User: The target is the bacterial small ribosomal subunit protein bS16: MIRIRLRRTGKKGYPLYRVVVANSPDRRDGRFIETLGSYDPHQDPPRVTINADRAREWLSKGAQPSEAAEKILVRAGVLERKPPVVKKKAARPAASTDSAE

The starting antibody Fv, numbered sequentially along each chain, is: VH: QVQLVQSGAEVKKPGSSVKVSCKASGGDFDFRLYSWVRQAPGQGLEWMGGILHIFGIENYAQKFQGRVTITADESTSTAYMELSSLRSEDTAVYYCARPTDETSGGFIVIEHTLYIWGQGTTVTVSS VL: QSALTQPASVSASPGQSITISCTGTSSDIGKKSSVSWYQQHPGKAPKLLIFDNSKRPSGVSHRFSGSKSGNTASLTISGLQAEDEADYYCASYTFPGENVFGTGTKVTVL

In silico complex, binder last:
Amino acid sequence: MIRIRLRRTGKKGYPLYRVVVANSPDRRDGRFIETLGSYDPHQDPPRVTINADRAREWLSKGAQPSEAAEKILVRAGVLERKPPVVKKKAARPAASTDSAE
Amino acid sequence: QVQLVQSGAEVKKPGSSVKVSCKASGGDFDFRLYSWVRQAPGQGLEWMGGILHIFGIENYAQKFQGRVTITADESTSTAYMELSSLRSEDTAVYYCARPTDETSGGFIVIEHTLYIWGQGTTVTVSS
Amino acid sequence: QSALTQPASVSASPGQSITISCTGTSSDIGKKSSVSWYQQHPGKAPKLLIFDNSKRPSGVSHRFSGSKSGNTASLTISGLQAEDEADYYCASYTFPGENVFGTGTKVTVL
Repeated sequence: MIRIRLRRTGKKGYPLYRVVVANSPDRRDGRFIETLGSYDPHQDPPRVTINADRAREWLSKGAQPSEAAEKILVRAGVLERKPPVVKKKAARPAASTDSAE
Repeated sequence: QVQLVQSGAEVKKPGSSVKVSCKASGGDFDFRLYSWVRQAPGQGLEWMGGILHIFGIENYAQKFQGRVTITADESTSTAYMELSSLRSEDTAVYYCARPTDETSGGFIVIEHTLYIWGQGTTVTVSS
Repeated sequence: QSALTQPASVSASPGQSITISCTGTSSDIGKKSSVSWYQQHPGKAPKLLIFDNSKRPSGVSHRFSGSKSGNTASLTISGLQAEDEADYYCASYTFPGENVFGTGTKVTVL
């Protein structure tokens, strides 16, 4: 399973943060497939950079972002904001409703 | 327009703790650095620390390391500052502050400028 | 941790210009840091006047200008007006995430 998640890296006293593509939860300790972006709080101004084209490619292959990674990708313009779920129940009919996307 | 509304004044005894809240009206809570600044009577401004919720980052001034805890609750858009082991010299007005909502081009900029300020919370420590 | 040094007070007549100095060290103002300036009227929260050494936020008068050179930042108020009577603080933001405020300057309009 391919995921997109945040990862703290760097050295003691010099933290760095990355948005990474990784296999499965058991690979937290250092192995990742690709870095999609970074946040270096030591830059002036501090900023988050995202490789939008690579992120879109991994998403098209079914990569699943964490909640935090998704927020970053939405803010970067890579993902669209999910529409709120409107309503209760219901409705249904369902098989034919493809919104204009 | 983002506004920061802080909790009300508090009177505390030495040795106790205080927790001040700072509720943001408006969006983008996760991507903004929320800072805490205090001002003792007749004194200047003193930075205590800050939080950037999206990355789970907390930074504290060395003077307050070990006594201050800054947290955030995204669901209520509220930042908190808790100061423990209170002393009389902790009597001050406590402010929260954050950057504006403006963004730059194709980058997610994490601003650190204290553009928007809460109204301040007076904490009095006396026996 | 040392506050940045500012003069305790400065006074001038309406229409004059004043400059407030903010002196630190090579480890704060003297490095790649962002200096900001704040105005505070009695009983009020501070208001941002200058950020990134010399930039003004929207709505701040062009009478306020900032600069930085070496270990010293400066705020200049030109065309001094009665409402400029307030306390003024510099601050240096040094990465990762530390701020240091100046000692503050009381401006009196004569």

How does it sit?

Advisor: Every statement about binding here comes from assessing predicted interfaces, so structures and outcomes alike are computed, not measured. Heavy-chain CDR-H1 faces the target's helical K71, I72 and R75, while CDR-H2 covers a hydrophobic patch around Y17 and Y39. CDR-H3 runs along the target's P46–V48 loop, and light-chain CDR-L3 meets its P41 and H42.

User: What about heavy-chain F107W/I110F with light-chain S34V/P96G?

Advisor: F107 rests on the target's R47 and T49, I110 on Y39, P46 and V48, and P96 on H42; S34 grazes D44. The variant is expected to reduce affinity sharply. No reliable binding mode emerges, perhaps because the larger rings crowd CDR-H3, though no substitution is isolated.

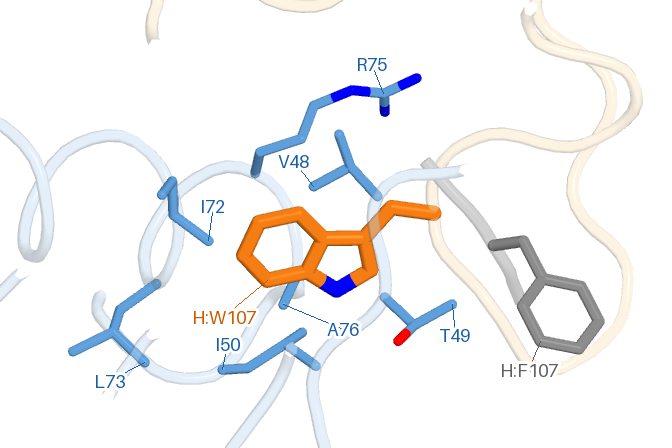
Heavy-chain F107W near target V48, T49 and R75, with the old side chain gray, the new orange and target residues blue. These views use one predicted model apiece and draw its polar contacts as dashes; only those that persist from model to model count as bonds in the text.

User: And heavy-chain R32Q/P99G with light-chain S33N/F95G?

Advisor: R32 sits near the target's like-charged R75, P99 has no lasting contact, S33 brushes D44, and F95 lies against P41 and H42. Predicted affinity is essentially unchanged. Positions 32 and 95 lose their contacts, while light-chain Y93 and P96 gain ones with target P41, possibly compensating.

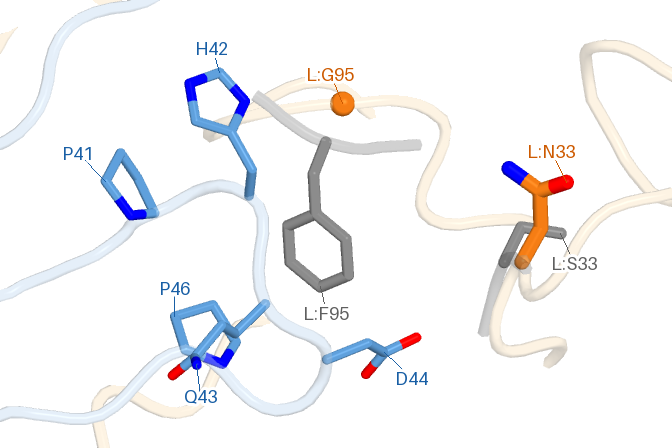
Light-chain F95G/S33N beside target P41, H42 and D44.

User: What does heavy-chain D28G do?

Advisor: D28 forms a salt bridge with the target's R75. Removing it is expected to reduce affinity greatly. The complex becomes uncertain, suggesting that this charge pair anchors CDR-H1, although glycine may also loosen the loop.

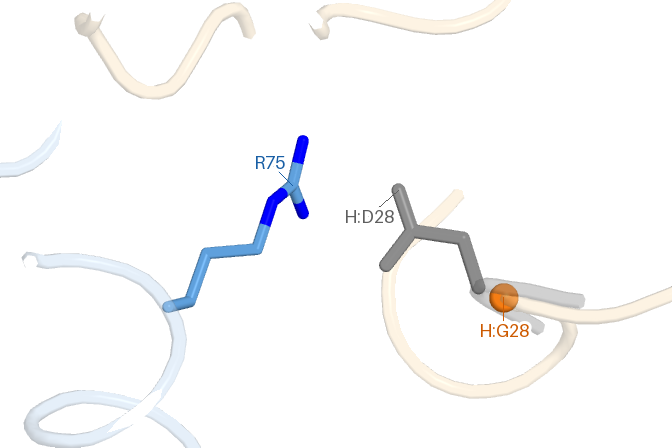
Heavy-chain D28G overlaid on the earlier pose, with target R75.

User: How about light-chain S33N/F95G alone?

Advisor: Again, S33 skims the target's D44 and F95 contacts P41 and H42. The pair is expected to enhance affinity and becomes the current lead. The binder shifts: N33 still skims D44, G95 only brushes H42, and light-chain P96 gains P41. Losing the ring may let CDR-L3 settle closer, a benefit the accompanying heavy-chain substitutions apparently masked earlier.

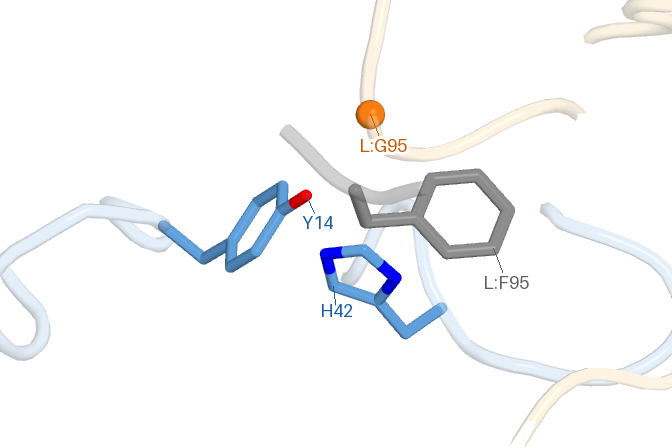
Light-chain F95G near target Y14 and H42, with the old binder overlaid on the new pose.

User: And light-chain T94V?

Advisor: T94 makes only glancing contact with the target's H42. Affinity is expected to stay about level, so the current lead stands. The pose moves and valine finds no stable partner, suggesting that contact matters little.

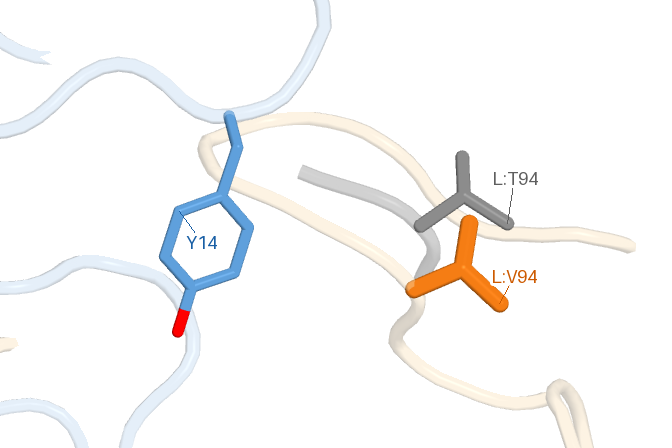
Light-chain T94V near target Y14.

User: What happens with heavy-chain F55Y?

Advisor: F55 nestles among the target's L6, Y17, Y39, V48 and I72. A large drop in affinity is predicted, with no dependable pose. The added hydroxyl probably lacks room or a hydrogen-bond partner in this hydrophobic pocket.

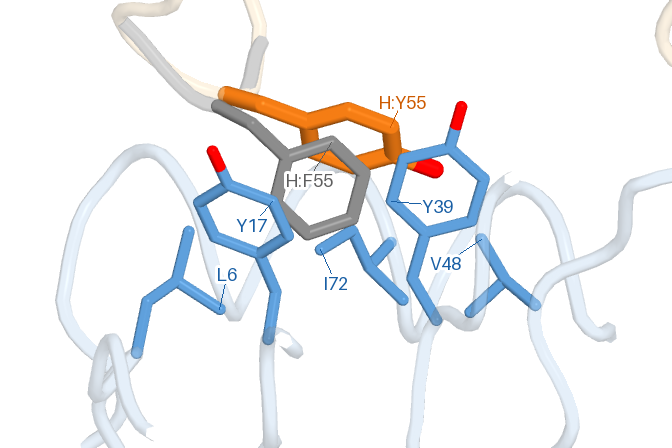
Heavy-chain F55Y overlaid on the earlier pose, among target L6, Y17, Y39, V48 and I72.

User: What about heavy-chain I110F with light-chain F51R?

Advisor: I110 contacts the target's Y39 and V48, and their neighbor P46 through a backbone hydrogen bond; framework F51 has no regular contact. This is expected to reduce affinity severely, leaving the placement unresolved. Both variants containing I110F fare alike, hinting at crowding, but neither isolates it.

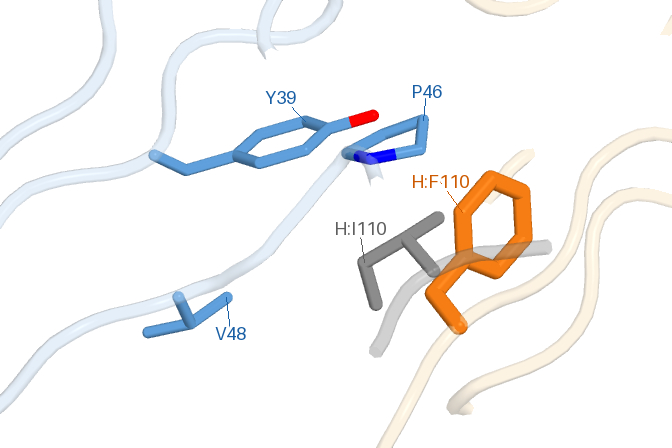
Heavy-chain I110F overlaid on the earlier pose, with target Y39, P46 and V48.

User: And heavy-chain I57M?

Advisor: I57 leans on the target's Y17. Methionine is expected to enhance affinity, and the current lead takes it up. It keeps Y17 and reaches P41, plausibly because it is longer and more flexible. Light-chain N33 also gains a hydrogen bond to target D44, involving the backbone.

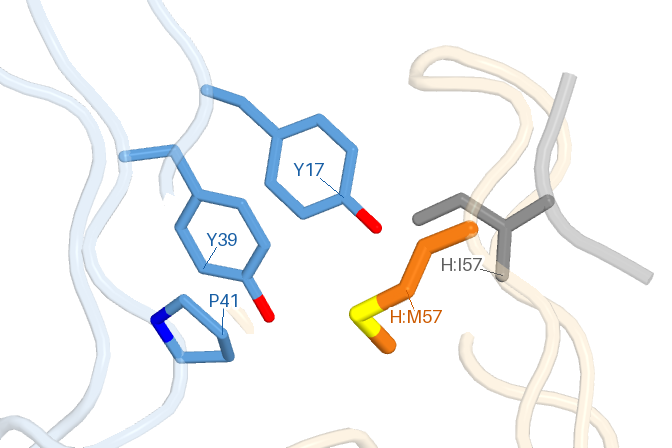
Heavy-chain I57M with target Y17, Y39 and P41.

User: How does heavy-chain H53R/E102G/F107K with light-chain P96N fare?

Advisor: H53 and E102 have no persistent contacts, F107 lies on the target's R47, and P96 on P15 and H42. Together these are expected to enhance affinity, and all are carried forward. N96 adds a backbone hydrogen bond to target P41, which proline, lacking an amide hydrogen, cannot donate. Heavy-chain V109 gains target P46, while the light-chain N33 bond disappears. The new bond may help, but R53 and K107 approach the target's like-charged K71 and R47, so the contacts explain the gain only partly.

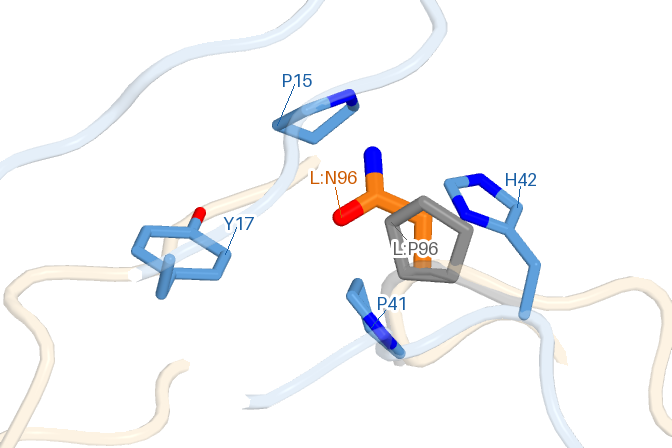
Light-chain P96N with target P15, P41 and H42.

User: What about heavy-chain E111Y with light-chain N96Q?

Advisor: E111 grazes the target's P46; N96 contacts P15 and H42 and bonds to P41. The variant is expected to enhance affinity and replaces the current lead. Q96 keeps those interactions and adds hydrogen bonds to target H42 and the G13 backbone, while Y111 still only grazes P46. Glutamine's extra reach is a likely reason, though it is not isolated.

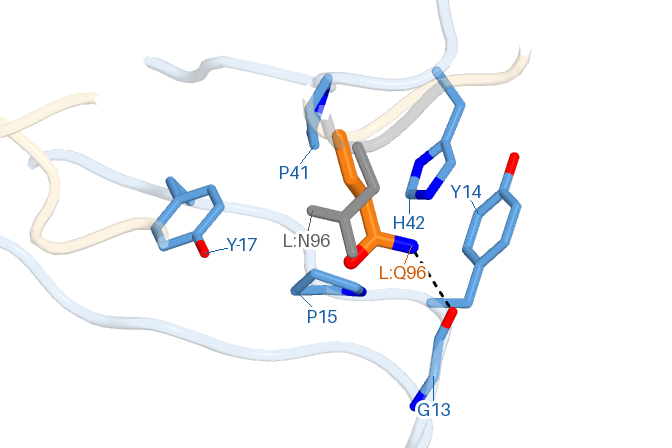
Light-chain N96Q with target G13, P15, P41 and H42.

User: And heavy-chain M57F?

Advisor: M57 spans the target's Y17 and P41. Phenylalanine is expected to reduce affinity, so methionine stays. The ring keeps both partners, but the binder moves, gaining contacts around target D44 while heavy-chain I108 loses I72 and V109 loses P46. A rigid ring may fit only at the expense of CDR-H3 packing.

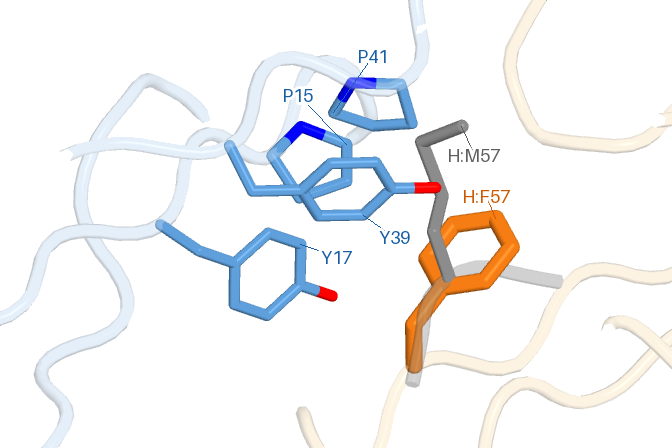
Heavy-chain M57F with target Y17, Y39 and P41.

User: What of heavy-chain L52W/V109I?

Advisor: L52 sits against the target's Y39, and V109 against P46. Enlarging both is expected to reduce affinity substantially. No convincing complex forms; tryptophan may overfill the space, but either substitution could be responsible.

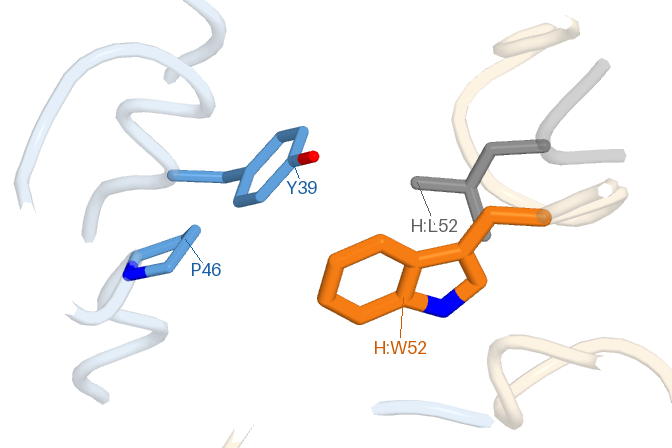
Heavy-chain L52W with target Y39 and P46.

User: And heavy-chain I54R/G106A?

Advisor: I54 rests on the target's A68, K71 and I72, while G106 skims R75 and A76. Predicted affinity falls steeply, and the pose is indeterminate. Arginine may be repelled by K71, or alanine may strain a turn suited to glycine.

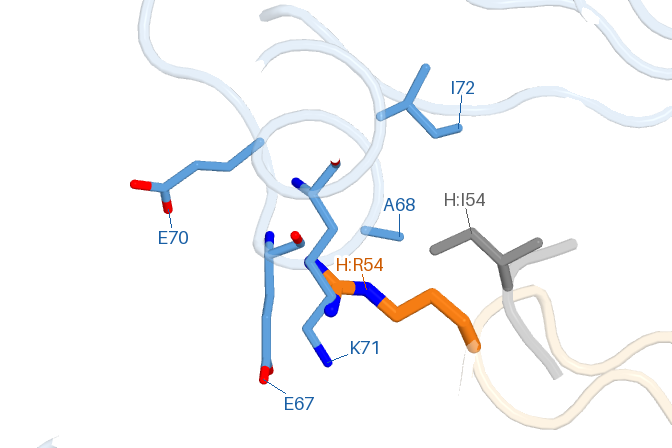
Heavy-chain I54R overlaid on the earlier pose, with target A68, K71 and I72.

User: How about heavy-chain R53E/M57E/K107F/Y115R?

Advisor: R53 is near the target's K71, M57 covers Y17 and P41, K107 lies along R47, and Y115 has no sustained contact. The set is expected to reduce affinity markedly, with no trustworthy pose. Although it removes like-charge pairings, putting glutamate on a hydrophobic surface may cost more; individual effects remain unknown.

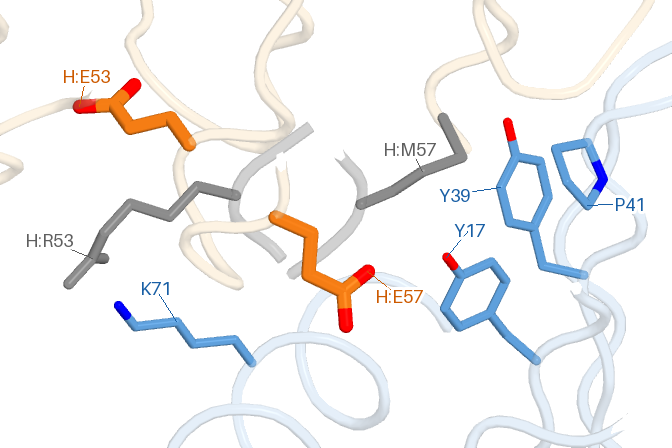
Heavy-chain M57E/R53E overlaid on the earlier pose, with target Y17, P41 and K71.

User: What about heavy-chain I54W/T103D with light-chain S34K/Q96I?

Advisor: I54 contacts the target's helix, T103 hydrogen-bonds to R75, S34 brushes D44, and Q96 bonds to G13, P41 and H42. Here the prediction is much weaker affinity and no settled complex. Isoleucine cannot make glutamine's side-chain hydrogen bonds, and tryptophan may crowd the helix, but the causes cannot be separated.

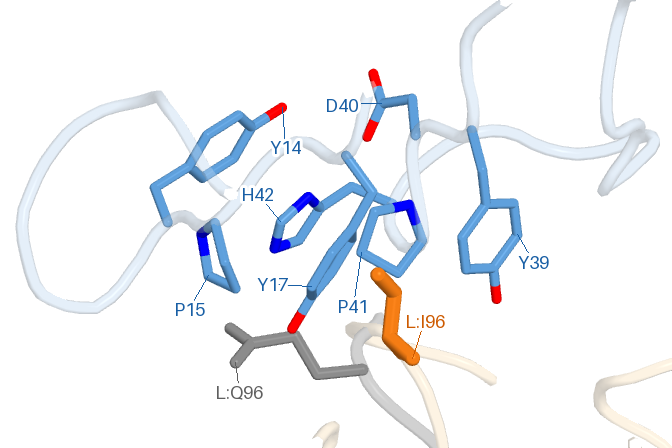
Light-chain Q96I overlaid on the earlier pose, with target P15, P41 and H42.

User: And heavy-chain D30Y/F31W/F55R with light-chain S34A?

Advisor: D30 forms a salt bridge with the target's K71, F31 lies across K71, I72 and R75, F55 fills the pocket, and S34 grazes D44. This is expected to reduce affinity drastically, with no credible placement. Losing a salt bridge and burying a charge are both plausible causes.

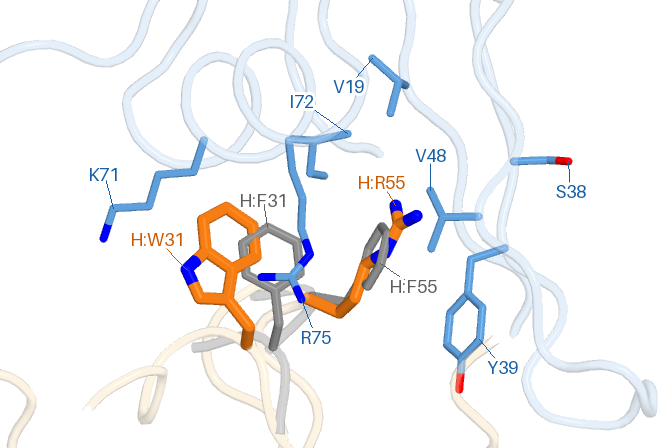
Heavy-chain F55R/F31W overlaid on the earlier pose, with target Y39, V48, K71, I72 and R75.

User: Which design comes out best, and what does this target want?

Advisor: The best carries heavy-chain H53R/I57M/E102G/F107K/E111Y and light-chain S33N/F95G/P96Q. Its interface is modelled confidently, and its predicted affinity is far above the start's: VH: QVQLVQSGAEVKKPGSSVKVSCKASGGDFDFRLYSWVRQAPGQGLEWMGGILRIFGMENYAQKFQGRVTITADESTSTAYMELSSLRSEDTAVYYCARPTDGTSGGKIVIYHTLYIWGQGTTVTVSS VL: QSALTQPASVSASPGQSITISCTGTSSDIGKKNSVSWYQQHPGKAPKLLIFDNSKRPSGVSHRFSGSKSGNTASLTISGLQAEDEADYYCASYTGQGENVFGTGTKVTVL

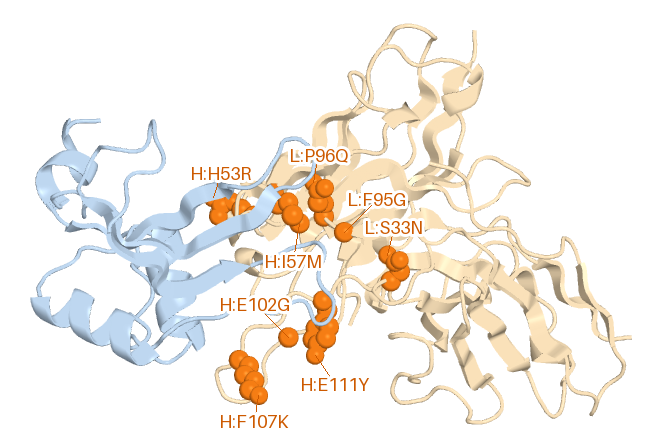
The whole final complex, with the target pale blue, the binder pale orange and changed side chains as orange spheres.

In the heavy chain, the predictions favor aspartates at 28 and 30 facing the target's R75 and K71, phenylalanine at 55 in the hydrophobic pocket, and flexible methionine at 57 across Y17 and P41. They retain hydrophobic F31, L52 and I54, plus I108 and I110, whose backbones pair with target V48 and P46. In the light chain, they favor glycine at 95, together with N33, and glutamine at 96 for hydrogen bonds to the target's loops.

On the heavy chain, they disfavor removing the side chain at 28, adding a hydroxyl at 55 or placing a phenyl ring at 57. Extra bulk at 52, 54 or 110 and charges on the hydrophobic surfaces also look unfavorable, though that evidence comes only from combined substitutions.